# Stepwise Edits to a Nanobody against a Lipocalin-like Domain-containing Protein

The target was a lipocalin-like domain-containing protein from Cytophagales.

Target sequence: MKNIILAIFFLSLFFSCRPEFEDIRQPESRSAGLSGTWTLSSVFQVDEKAVSKGYPDFVQRIELTEKAGFNDYQLVLNQNSDGRPTSFEEVNSDAPEIIGITSGTWTLDDPDYPQELTFTNEAGKSFTMKISTYLGLAEGELNLSFSRIVDDEPIVTYEYKFVK

Starting nanobody, the first parent sequence: QVQLQESGGGLVQPGGSLRLSCAASGSSFTPLLMGWYRQDPGKGRELVALINDDGNTIYAGSVKGRFTISRDNAKNTVYLEMSSLKPEDTAVYYCNALLYVGGGGTKNFWGQGTQVTVSS

In silico complex, binder last:
Amino acid sequence: MKNIILAIFFLSLFFSCRPEFEDIRQPESRSAGLSGTWTLSSVFQVDEKAVSKGYPDFVQRIELTEKAGFNDYQLVLNQNSDGRPTSFEEVNSDAPEIIGITSGTWTLDDPDYPQELTFTNEAGKSFTMKISTYLGLAEGELNLSFSRIVDDEPIVTYEYKFVK
Amino acid sequence: QVQLQESGGGLVQPGGSLRLSCAASGSSFTPLLMGWYRQDPGKGRELVALINDDGNTIYAGSVKGRFTISRDNAKNTVYLEMSSLKPEDTAVYYCNALLYVGGGGTKNFWGQGTQVTVSS
Repeated sequence: MKNIILAIFFLSLFFSCRPEFEDIRQPESRSAGLSGTWTLSSVFQVDEKAVSKGYPDFVQRIELTEKAGFNDYQLVLNQNSDGRPTSFEEVNSDAPEIIGITSGTWTLDDPDYPQELTFTNEAGKSFTMKISTYLGLAEGELNLSFSRIVDDEPIVTYEYKFVK
Repeated sequence: QVQLQESGGGLVQPGGSLRLSCAASGSSFTPLLMGWYRQDPGKGRELVALINDDGNTIYAGSVKGRFTISRDNAKNTVYLEMSSLKPEDTAVYYCNALLYVGGGGTKNFWGQGTQVTVSS
């Protein structure tokens, strides 16, 4: 009897210590506010080796927005009346290319819980970015990333923050 | 083409001082990060010091307090002031620079190395 009571009490402590998912994230949903006209706000380069070594932030993360001229860049993500992705357009005057495809279609890896956006032109050239976080999407912030992989390991990640 | 030219290496006695210099040429961009690595025979390169374009620095624990990194952004040049040199500081010292190379990308560039020998 005492050991059973102690075990039940110990299990309830573990359950009560689980964090609630506070409403700091939108519920995972199809196209959860991804469509629209998005203006690039910041670009960071992350050195993944520096991250793994625990170097200071100024070594890990290099801010490229001003230094590389990422200004006046927009990503237009359209949807049909059913809310499904349709066309996209890159509106860019002088900023470095991010996608390398000026127009075409965009698609999601998962209509219920998208983690990736894939952009494809008429010639079949494609480019895929990850949704790095849903944090801020309800407030008009879209966070996308792209990683360069060497020997199955990410070595550098580009983080793109968009606002509308 | 981007090139890194190191200078200032040589032979010194223990307790001596040297000043290494490295200039990055062939790019119109100010290096985002510059620094020094060193390599003992038969070992990999290890970090000595880094400095970003805002002047923030990091040092290896073995050189902190004895070495000072600085840079001149107008010349795209990094310096390493080495004092209180010890025999264990003997190595080939490599300059490193992280530069924006266009297309939204960056690349690390390396010098050919300069020998520092600390011997009594």

Every structure, contact and verdict on binding below was computed by a predictive model, and none was measured.

## Leucine 98 to isoleucine

The first step changed one residue in CDR3 of the nanobody, counting sequentially along the chain. Scored the leucine 98 to isoleucine variant; predicted verdict: detrimental. The parent sequence was kept. Leu98 had rested against the target's Ile62, and Ile98 was modelled doing the same. The contacts therefore do not explain the loss; the different branching of the side chain may have fitted less well.

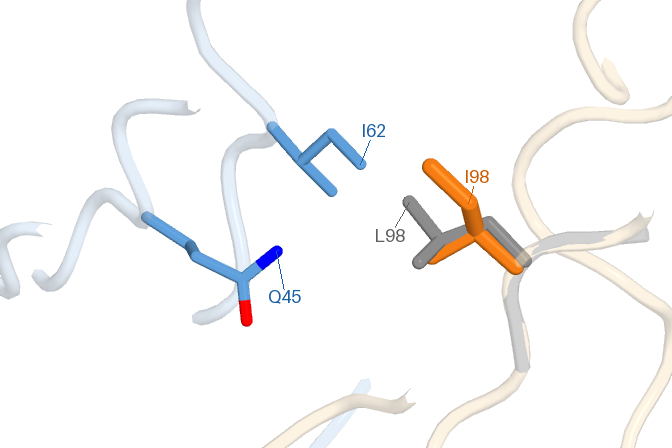
Close-up of leucine 98 to isoleucine, with the old side chain in gray, the new one in orange and the target's Gln45 and Ile62 in blue. The close-ups each come from a single predicted structure, whose polar contacts are dashed; the text goes by what most predictions agree on, which may be fewer bonds.

## Glycine 103 to lysine

This step placed a long, positively charged side chain in CDR3. Introducing glycine 103 to lysine gave a predicted decline in binding, and the parent sequence stayed in place. Gly103 had made only slight contact with the target's Pro96 and Glu97. Lys103 lay against Glu97 and formed a salt bridge with it, as opposite charges allow. The added contact evidently did not repay its cost, which the contacts do not reveal.

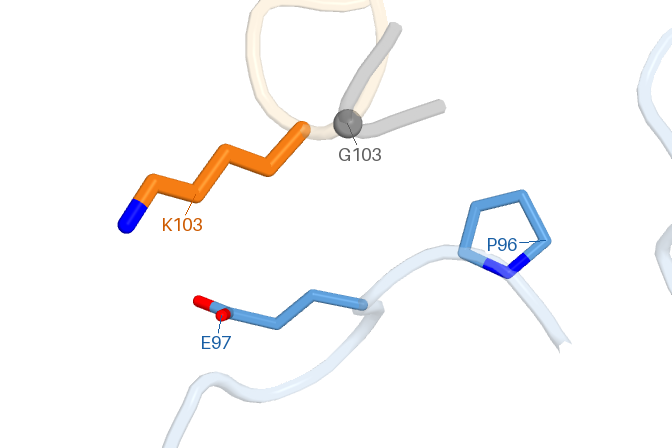
Close-up of glycine 103 to lysine, with the target's Pro96 and Glu97.

## Leucine 50 to glutamine

Here a CDR2 residue was edited. The sequence containing leucine 50 to glutamine was predicted to bind the target much more loosely, and it was not carried forward. In the parent sequence, Leu50 packed against the target's Val59. The model found no reliable placement for the variant, so its new contacts cannot be read. A likely reason is that a polar amide is a poor partner for an apolar valine.

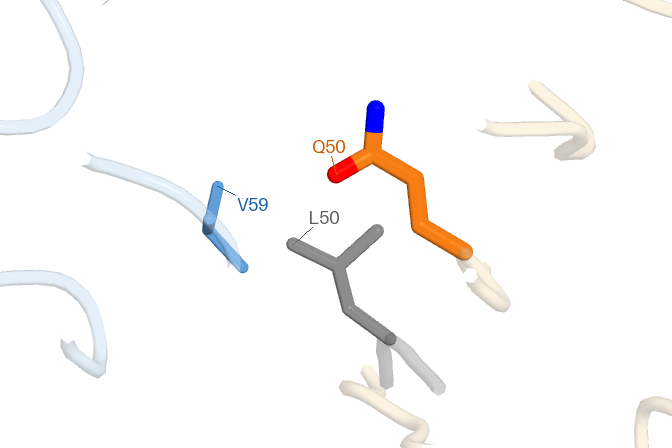
Close-up of leucine 50 to glutamine, with the target's Val59.

## Leucine 32 to isoleucine and aspartate 53 to leucine

This step paired an edit in CDR1 with one in CDR2. Scored the double variant; predicted verdict: strongly detrimental. The parent sequence remained. Leu32 had packed on the target's Ile62 and Lys67, while Asp53 had formed a salt bridge with the same Lys67. No dependable pose emerged for the variant. Leucine cannot replace aspartate's negative charge opposite Lys67, which may have contributed, but the two edits' shares cannot be separated.

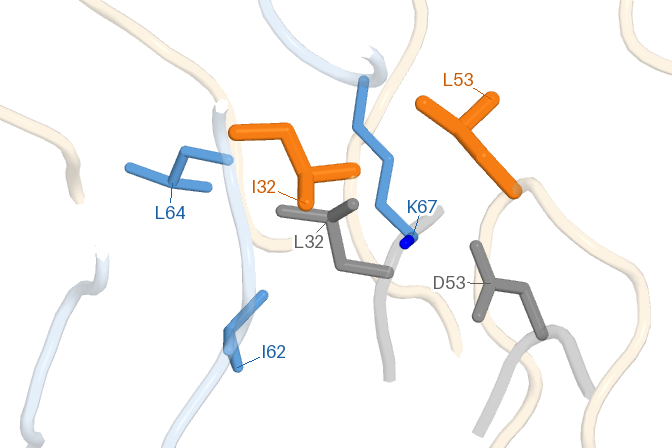
Close-up of leucine 32 to isoleucine and aspartate 53 to leucine, with the target's Ile62, Leu64 and Lys67.

## Phenylalanine 29 to leucine, leucine 32 to phenylalanine, glycine 103 to alanine and glycine 104 to alanine

Two edits in CDR1 were combined with two in CDR3. Introducing all four gave a large predicted decline in binding, and none was retained. Before the change, Leu32 packed on the target's Ile62 and Lys67. The other three positions made only slight contacts: Phe29 with Lys67, Gly103 with Pro96 and Glu97, and Gly104 with Leu64, Phe70, Pro96 and Tyr158. With the variant's placement uncertain and four edits made together, no single cause can be assigned.

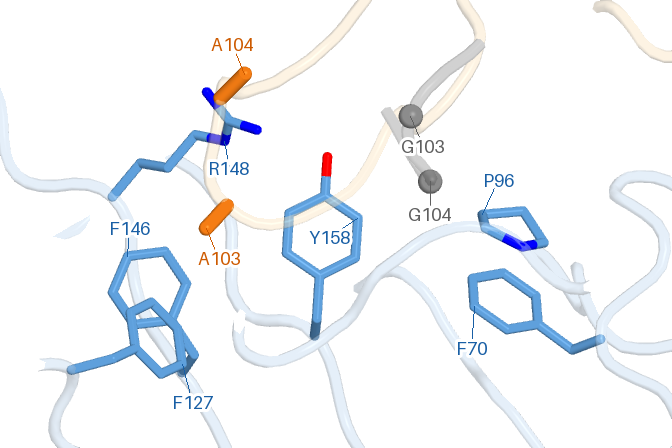
Close-up of glycine 103 to alanine and glycine 104 to alanine, the variant laid onto the earlier design's pose, with the target's Phe70, Pro96, Phe127, Phe146, Arg148 and Tyr158.

## Isoleucine 58 to glutamine and threonine 106 to serine

This step edited CDR2 and CDR3 together. The sequence containing both edits was predicted to bind the target more loosely, leaving the parent sequence unchanged. Ile58 had packed on the target's Pro56 and Phe58; Thr106 had hydrogen-bonded to Gln45 and packed on Gln45 and Leu64. The variant's pose was too uncertain to show what replaced these contacts. Both edits reduced apolar surface, a possible reason for the decline, though neither was tested alone here.

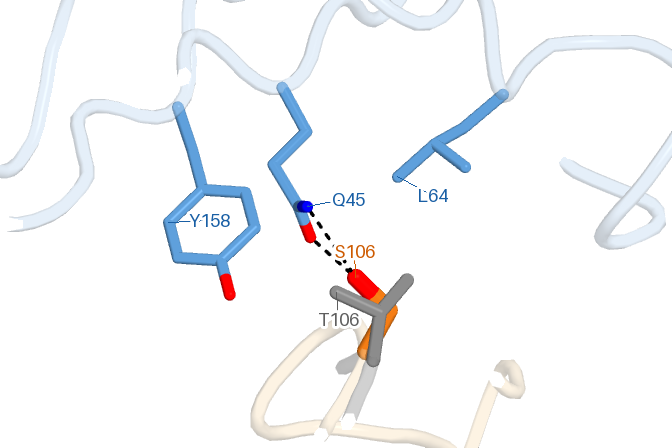
Close-up of threonine 106 to serine, with the target's Gln45, Leu64 and Tyr158.

## Leucine 32 to asparagine

CDR1 position 32 was now edited alone. Scored the leucine 32 to asparagine variant; predicted verdict: strongly detrimental. The parent sequence was retained. The leucine had packed on the target's Ile62 and on Lys67, and no trustworthy placement was found once it was gone. Because this was a single edit, the loss belongs to it. Asparagine's polarity probably suits the apolar Ile62 badly.

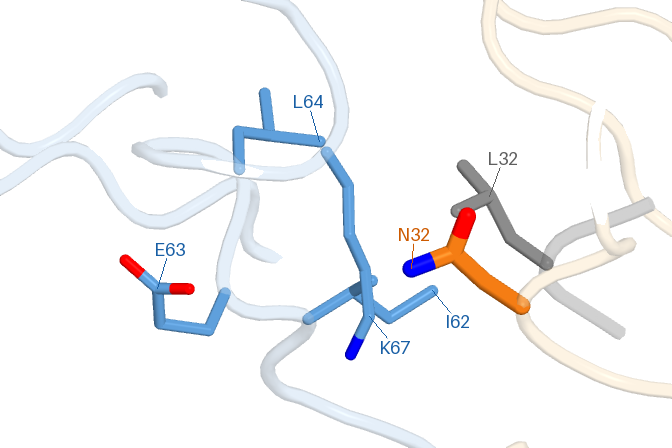
Close-up of leucine 32 to asparagine, with the target's Ile62, Glu63, Leu64 and Lys67.

## Isoleucine 58 to lysine

This step put a charged side chain at position 58 in CDR2. Introducing isoleucine 58 to lysine gave essentially no predicted shift in binding, and the edit was not adopted. Ile58 had packed on the target's Pro56 and Phe58; Lys58 kept only the contact with Pro56. The long hydrocarbon part of lysine may have made up for some of the lost apolar contact.

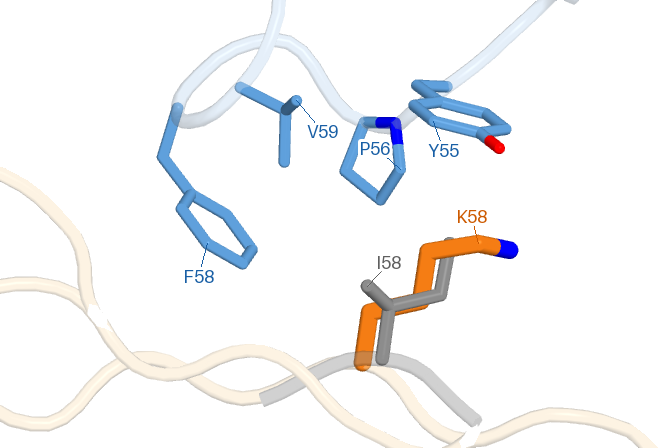
Close-up of isoleucine 58 to lysine, with the target's Tyr55, Pro56, Phe58 and Val59.

## Isoleucine 58 to methionine

The same CDR2 position received a longer apolar side chain. The sequence containing isoleucine 58 to methionine was predicted to bind the target more tightly, and it became the parent sequence. Met58 kept the contacts with the target's Pro56 and Phe58 and added Tyr55. The longer, unbranched side chain probably reached more of this apolar and aromatic surface.

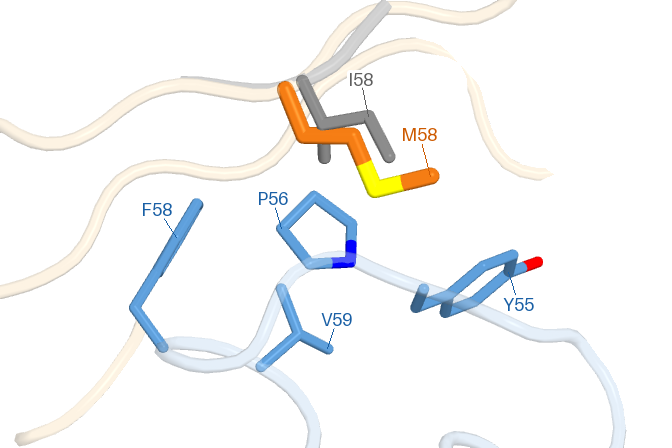
Close-up of isoleucine 58 to methionine, with the target's Tyr55, Pro56, Phe58 and Val59.

## Leucine 32 to isoleucine and tyrosine 100 to phenylalanine

With Met58 in place, this step edited CDR1 and CDR3. Scored the double variant; predicted verdict: detrimental. The parent sequence was unchanged. Ile32 still packed on the target's Ile62 but lost Lys67, while Phe100 kept the contact with Ala68 that Tyr100 had made. The lost lysine contact may account for part of the decline, but the pairing leaves the share of each edit unresolved.

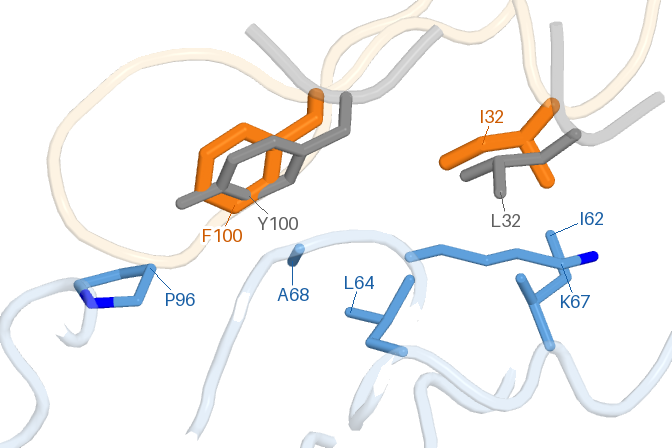
Close-up of leucine 32 to isoleucine and tyrosine 100 to phenylalanine, with the target's Ile62, Leu64, Lys67, Ala68 and Pro96.

## Aspartate 53 to proline, asparagine 56 to serine, tyrosine 100 to valine and glycine 105 to tyrosine

Two CDR2 edits were joined to two in CDR3. Introducing the set gave a large predicted decline in binding, and all four were left out. The parent sequence had a salt bridge from Asp53 to the target's Lys67, packing of Asn56 on Phe58 and of Tyr100 on Ala68, and a slight contact between Gly105 and Tyr158. No reliable pose showed their fate. Proline cannot supply aspartate's charge, one possible factor among four.

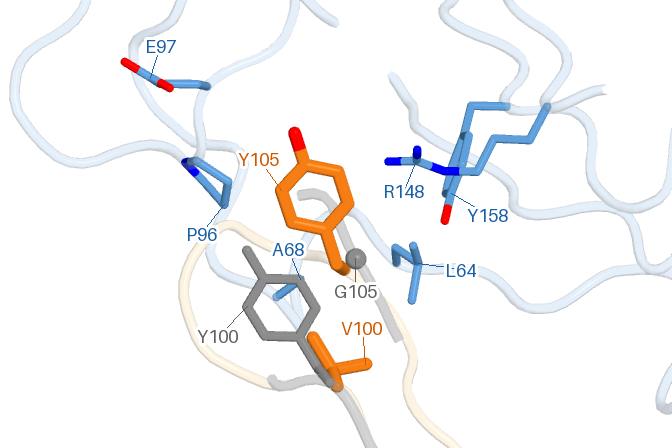
Close-up of tyrosine 100 to valine and glycine 105 to tyrosine, the variant laid onto the earlier design's pose, with the target's Leu64, Ala68, Pro96, Glu97, Arg148 and Tyr158.

## Methionine 58 to phenylalanine

This step tried an aromatic ring at position 58 in CDR2. The sequence containing methionine 58 to phenylalanine was predicted to bind the target with about the same tightness, so Met58 stayed in the parent sequence. Phe58 of the binder packed on the same target residues as methionine had: Tyr55, Pro56 and Phe58. Elsewhere, the binder's Leu98 gained contact with Ile62. Both side chains are large and apolar, which probably explains their similar standing.

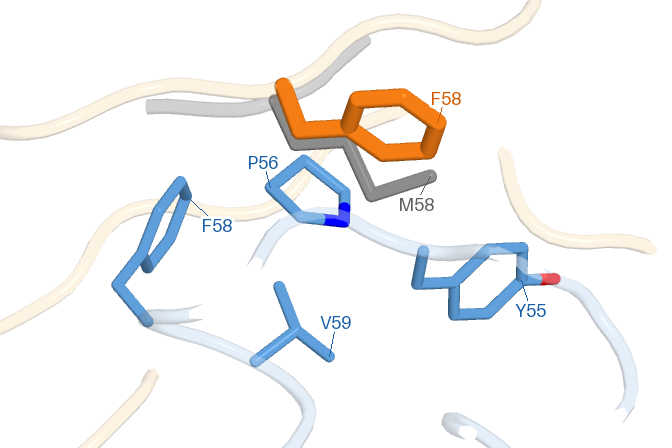
Close-up of methionine 58 to phenylalanine, with the target's Tyr55, Pro56, Phe58 and Val59.

## Threonine 57 to alanine and tyrosine 100 to asparagine

One edit fell in CDR2 and the other in CDR3. Scored the double variant; predicted verdict: beneficial. Ala57 and Asn100 both entered the parent sequence. Position 57 kept its slight contact with the target's Phe58. Asn100 retained packing on Ala68, and its side chain gained a hydrogen bond to the backbone of Lys67; Met58 also reached Val59. The new hydrogen bond may have helped, but neither edit was isolated.

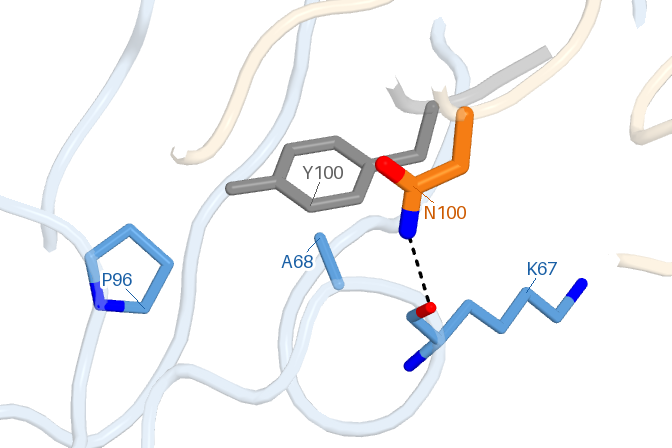
Close-up of tyrosine 100 to asparagine, with the target's Lys67, Ala68 and Pro96.

## Glycine 103 to leucine and threonine 106 to serine

Both edits lay in CDR3. Introducing them together gave a large predicted decline in binding, and the parent sequence stood. Leu103 packed on the target's Glu97. Ser106 kept the hydrogen bond to Gln45 and gained one from its backbone to Tyr158, but lost packing on Gln45 and Leu64. Elsewhere, Leu33 lost Phe58 and Asn100 lost its bond to Lys67, although Leu32 gained Leu64, Asp53 packed on Lys67 and the backbone of Gly104 bonded to that of Glu97. The losses may have outweighed the gains; the contacts alone do not settle why the drop was so large.

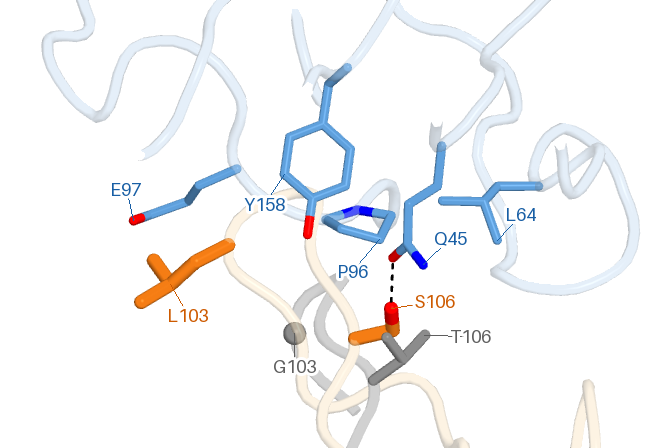
Close-up of threonine 106 to serine and glycine 103 to leucine, with the target's Gln45, Leu64, Pro96, Glu97 and Tyr158.

## Leucine 32 to valine, aspartate 53 to glutamate, methionine 58 to leucine and glycine 103 to leucine

This step spread four edits across all three CDRs. The sequence containing them was predicted to bind the target much more loosely, and none was kept. Leu32 had packed on the target's Ile62 and Lys67, Asp53 had paired with Lys67, and Met58 had covered Tyr55, Pro56, Phe58 and Val59; Gly103 had only grazed Pro96. The new pose was unreliable. Valine and leucine are shorter than the side chains they replaced at 32 and 58, perhaps costing reach, but the edits cannot be separated.

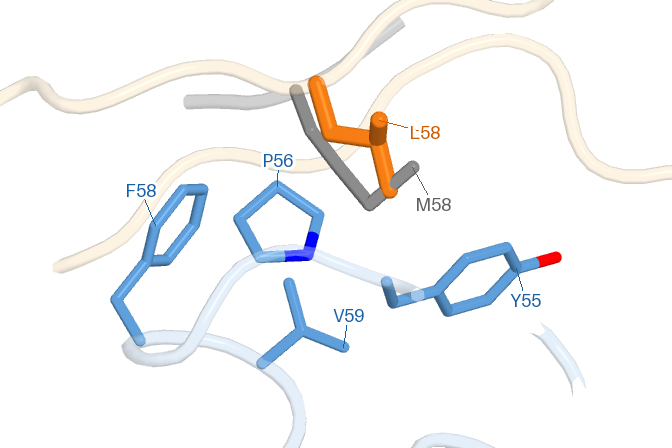
Close-up of methionine 58 to leucine, with the target's Tyr55, Pro56, Phe58 and Val59.

## Glycine 104 to glutamate

A single CDR3 edit introduced a negative charge. Scored the glycine 104 to glutamate variant; predicted verdict: detrimental. The parent sequence was retained. Gly104 had made slight contacts with the target's Leu64, Phe70, Pro96 and Tyr158, whereas Glu104 held no lasting contact. Asn100 also lost its hydrogen bond to the backbone of Lys67. These losses offer a plausible reason for the decline.

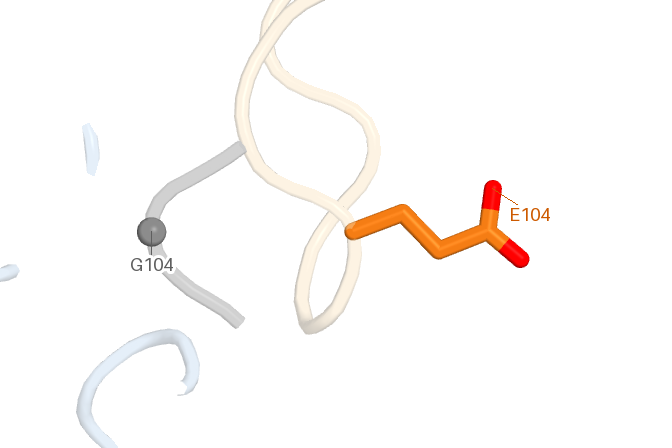
Close-up of glycine 104 to glutamate, the old binder laid onto the new pose, with no target residue close enough to be drawn.

## Phenylalanine 29 to glycine, asparagine 100 to phenylalanine, glycine 103 to leucine and glycine 104 to glutamate

One CDR1 edit accompanied three in CDR3. Introducing the set gave a predicted improvement in binding, and all four edits entered the parent sequence. Gly29 gave up a slight contact with the target's Lys67. Phe100 lost asparagine's hydrogen bond but packed on Leu64, Ala68, Phe70 and Pro96. Leu103 packed on Glu97 and Gly100, and the backbones of Leu103 and Glu104 both hydrogen-bonded to Arg148. Elsewhere, Leu32 gained Leu64, Asp53 packed on Lys67, and the backbone of Thr106 bonded to Tyr158. The broader apolar contact probably helped, though the edits' shares remain unknown.

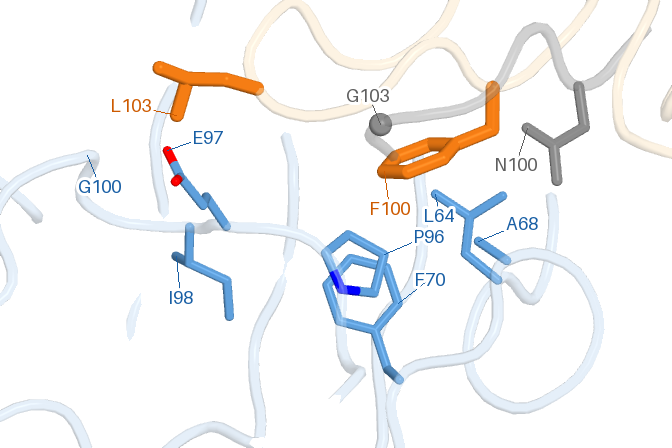
Close-up of asparagine 100 to phenylalanine and glycine 103 to leucine, with the target's Leu64, Ala68, Phe70, Pro96, Glu97, Ile98 and Gly100.

## The final design

This last parent sequence was the best overall, predicted to bind far better than the starting nanobody. It carried glycine 29, alanine 57, methionine 58, phenylalanine 100, leucine 103 and glutamate 104.

Final sequence: QVQLQESGGGLVQPGGSLRLSCAASGSSGTPLLMGWYRQDPGKGRELVALINDDGNAMYAGSVKGRFTISRDNAKNTVYLEMSSLKPEDTAVYYCNALLFVGLEGTKNFWGQGTQVTVSS

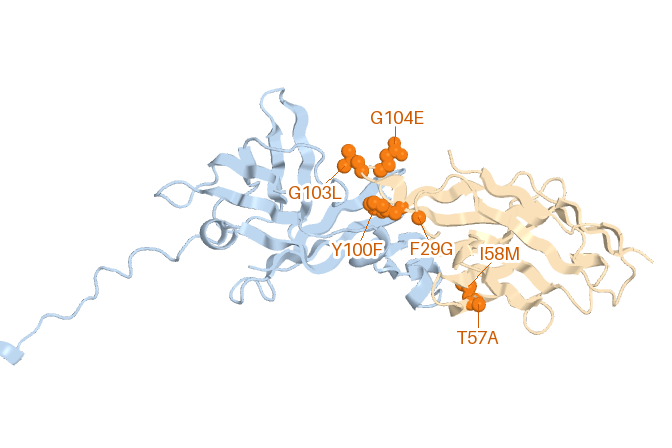
The whole final complex, with the target in pale blue, the binder in pale orange and the side chains that differ from the start shown as orange spheres.

## What this target wants from a binder

The predictions favor an apolar core with a few well-placed polar contacts. At position 32, leucine should be kept: asparagine alone was strongly unfavorable, and isoleucine, valine and phenylalanine appeared only in combinations that declined. Leucine at 50 suits Val59, and glutamine should be avoided there. Position 58 favors a large apolar side chain that can cover Tyr55, Pro56, Phe58 and Val59. Methionine improved on isoleucine, and phenylalanine matched methionine.

Aspartate 53 is best kept opposite Lys67, with Asp54 also modelled in a salt bridge to it. The evidence is tentative, since every replacement at 53 came with other edits. Leu33, Leu47 and Asn52 also contacted the target but were never varied. Asn56 packed on Phe58 and was changed only within a failing group.

In CDR3, the predictions favor leucine at 98 over isoleucine, and keeping threonine at 106, where serine appeared only in declining pairs. Positions 100, 103 and 104 depend on their surroundings. Phenylalanine at 100 and leucine at 103 each appeared in both declining and improving sets, and glutamate at 104 was unfavorable alone yet part of the best design. They are best treated as a group, with an aromatic residue at 100 and an apolar one at 103. A new charged contact is no guarantee of gain, as lysine 103 showed.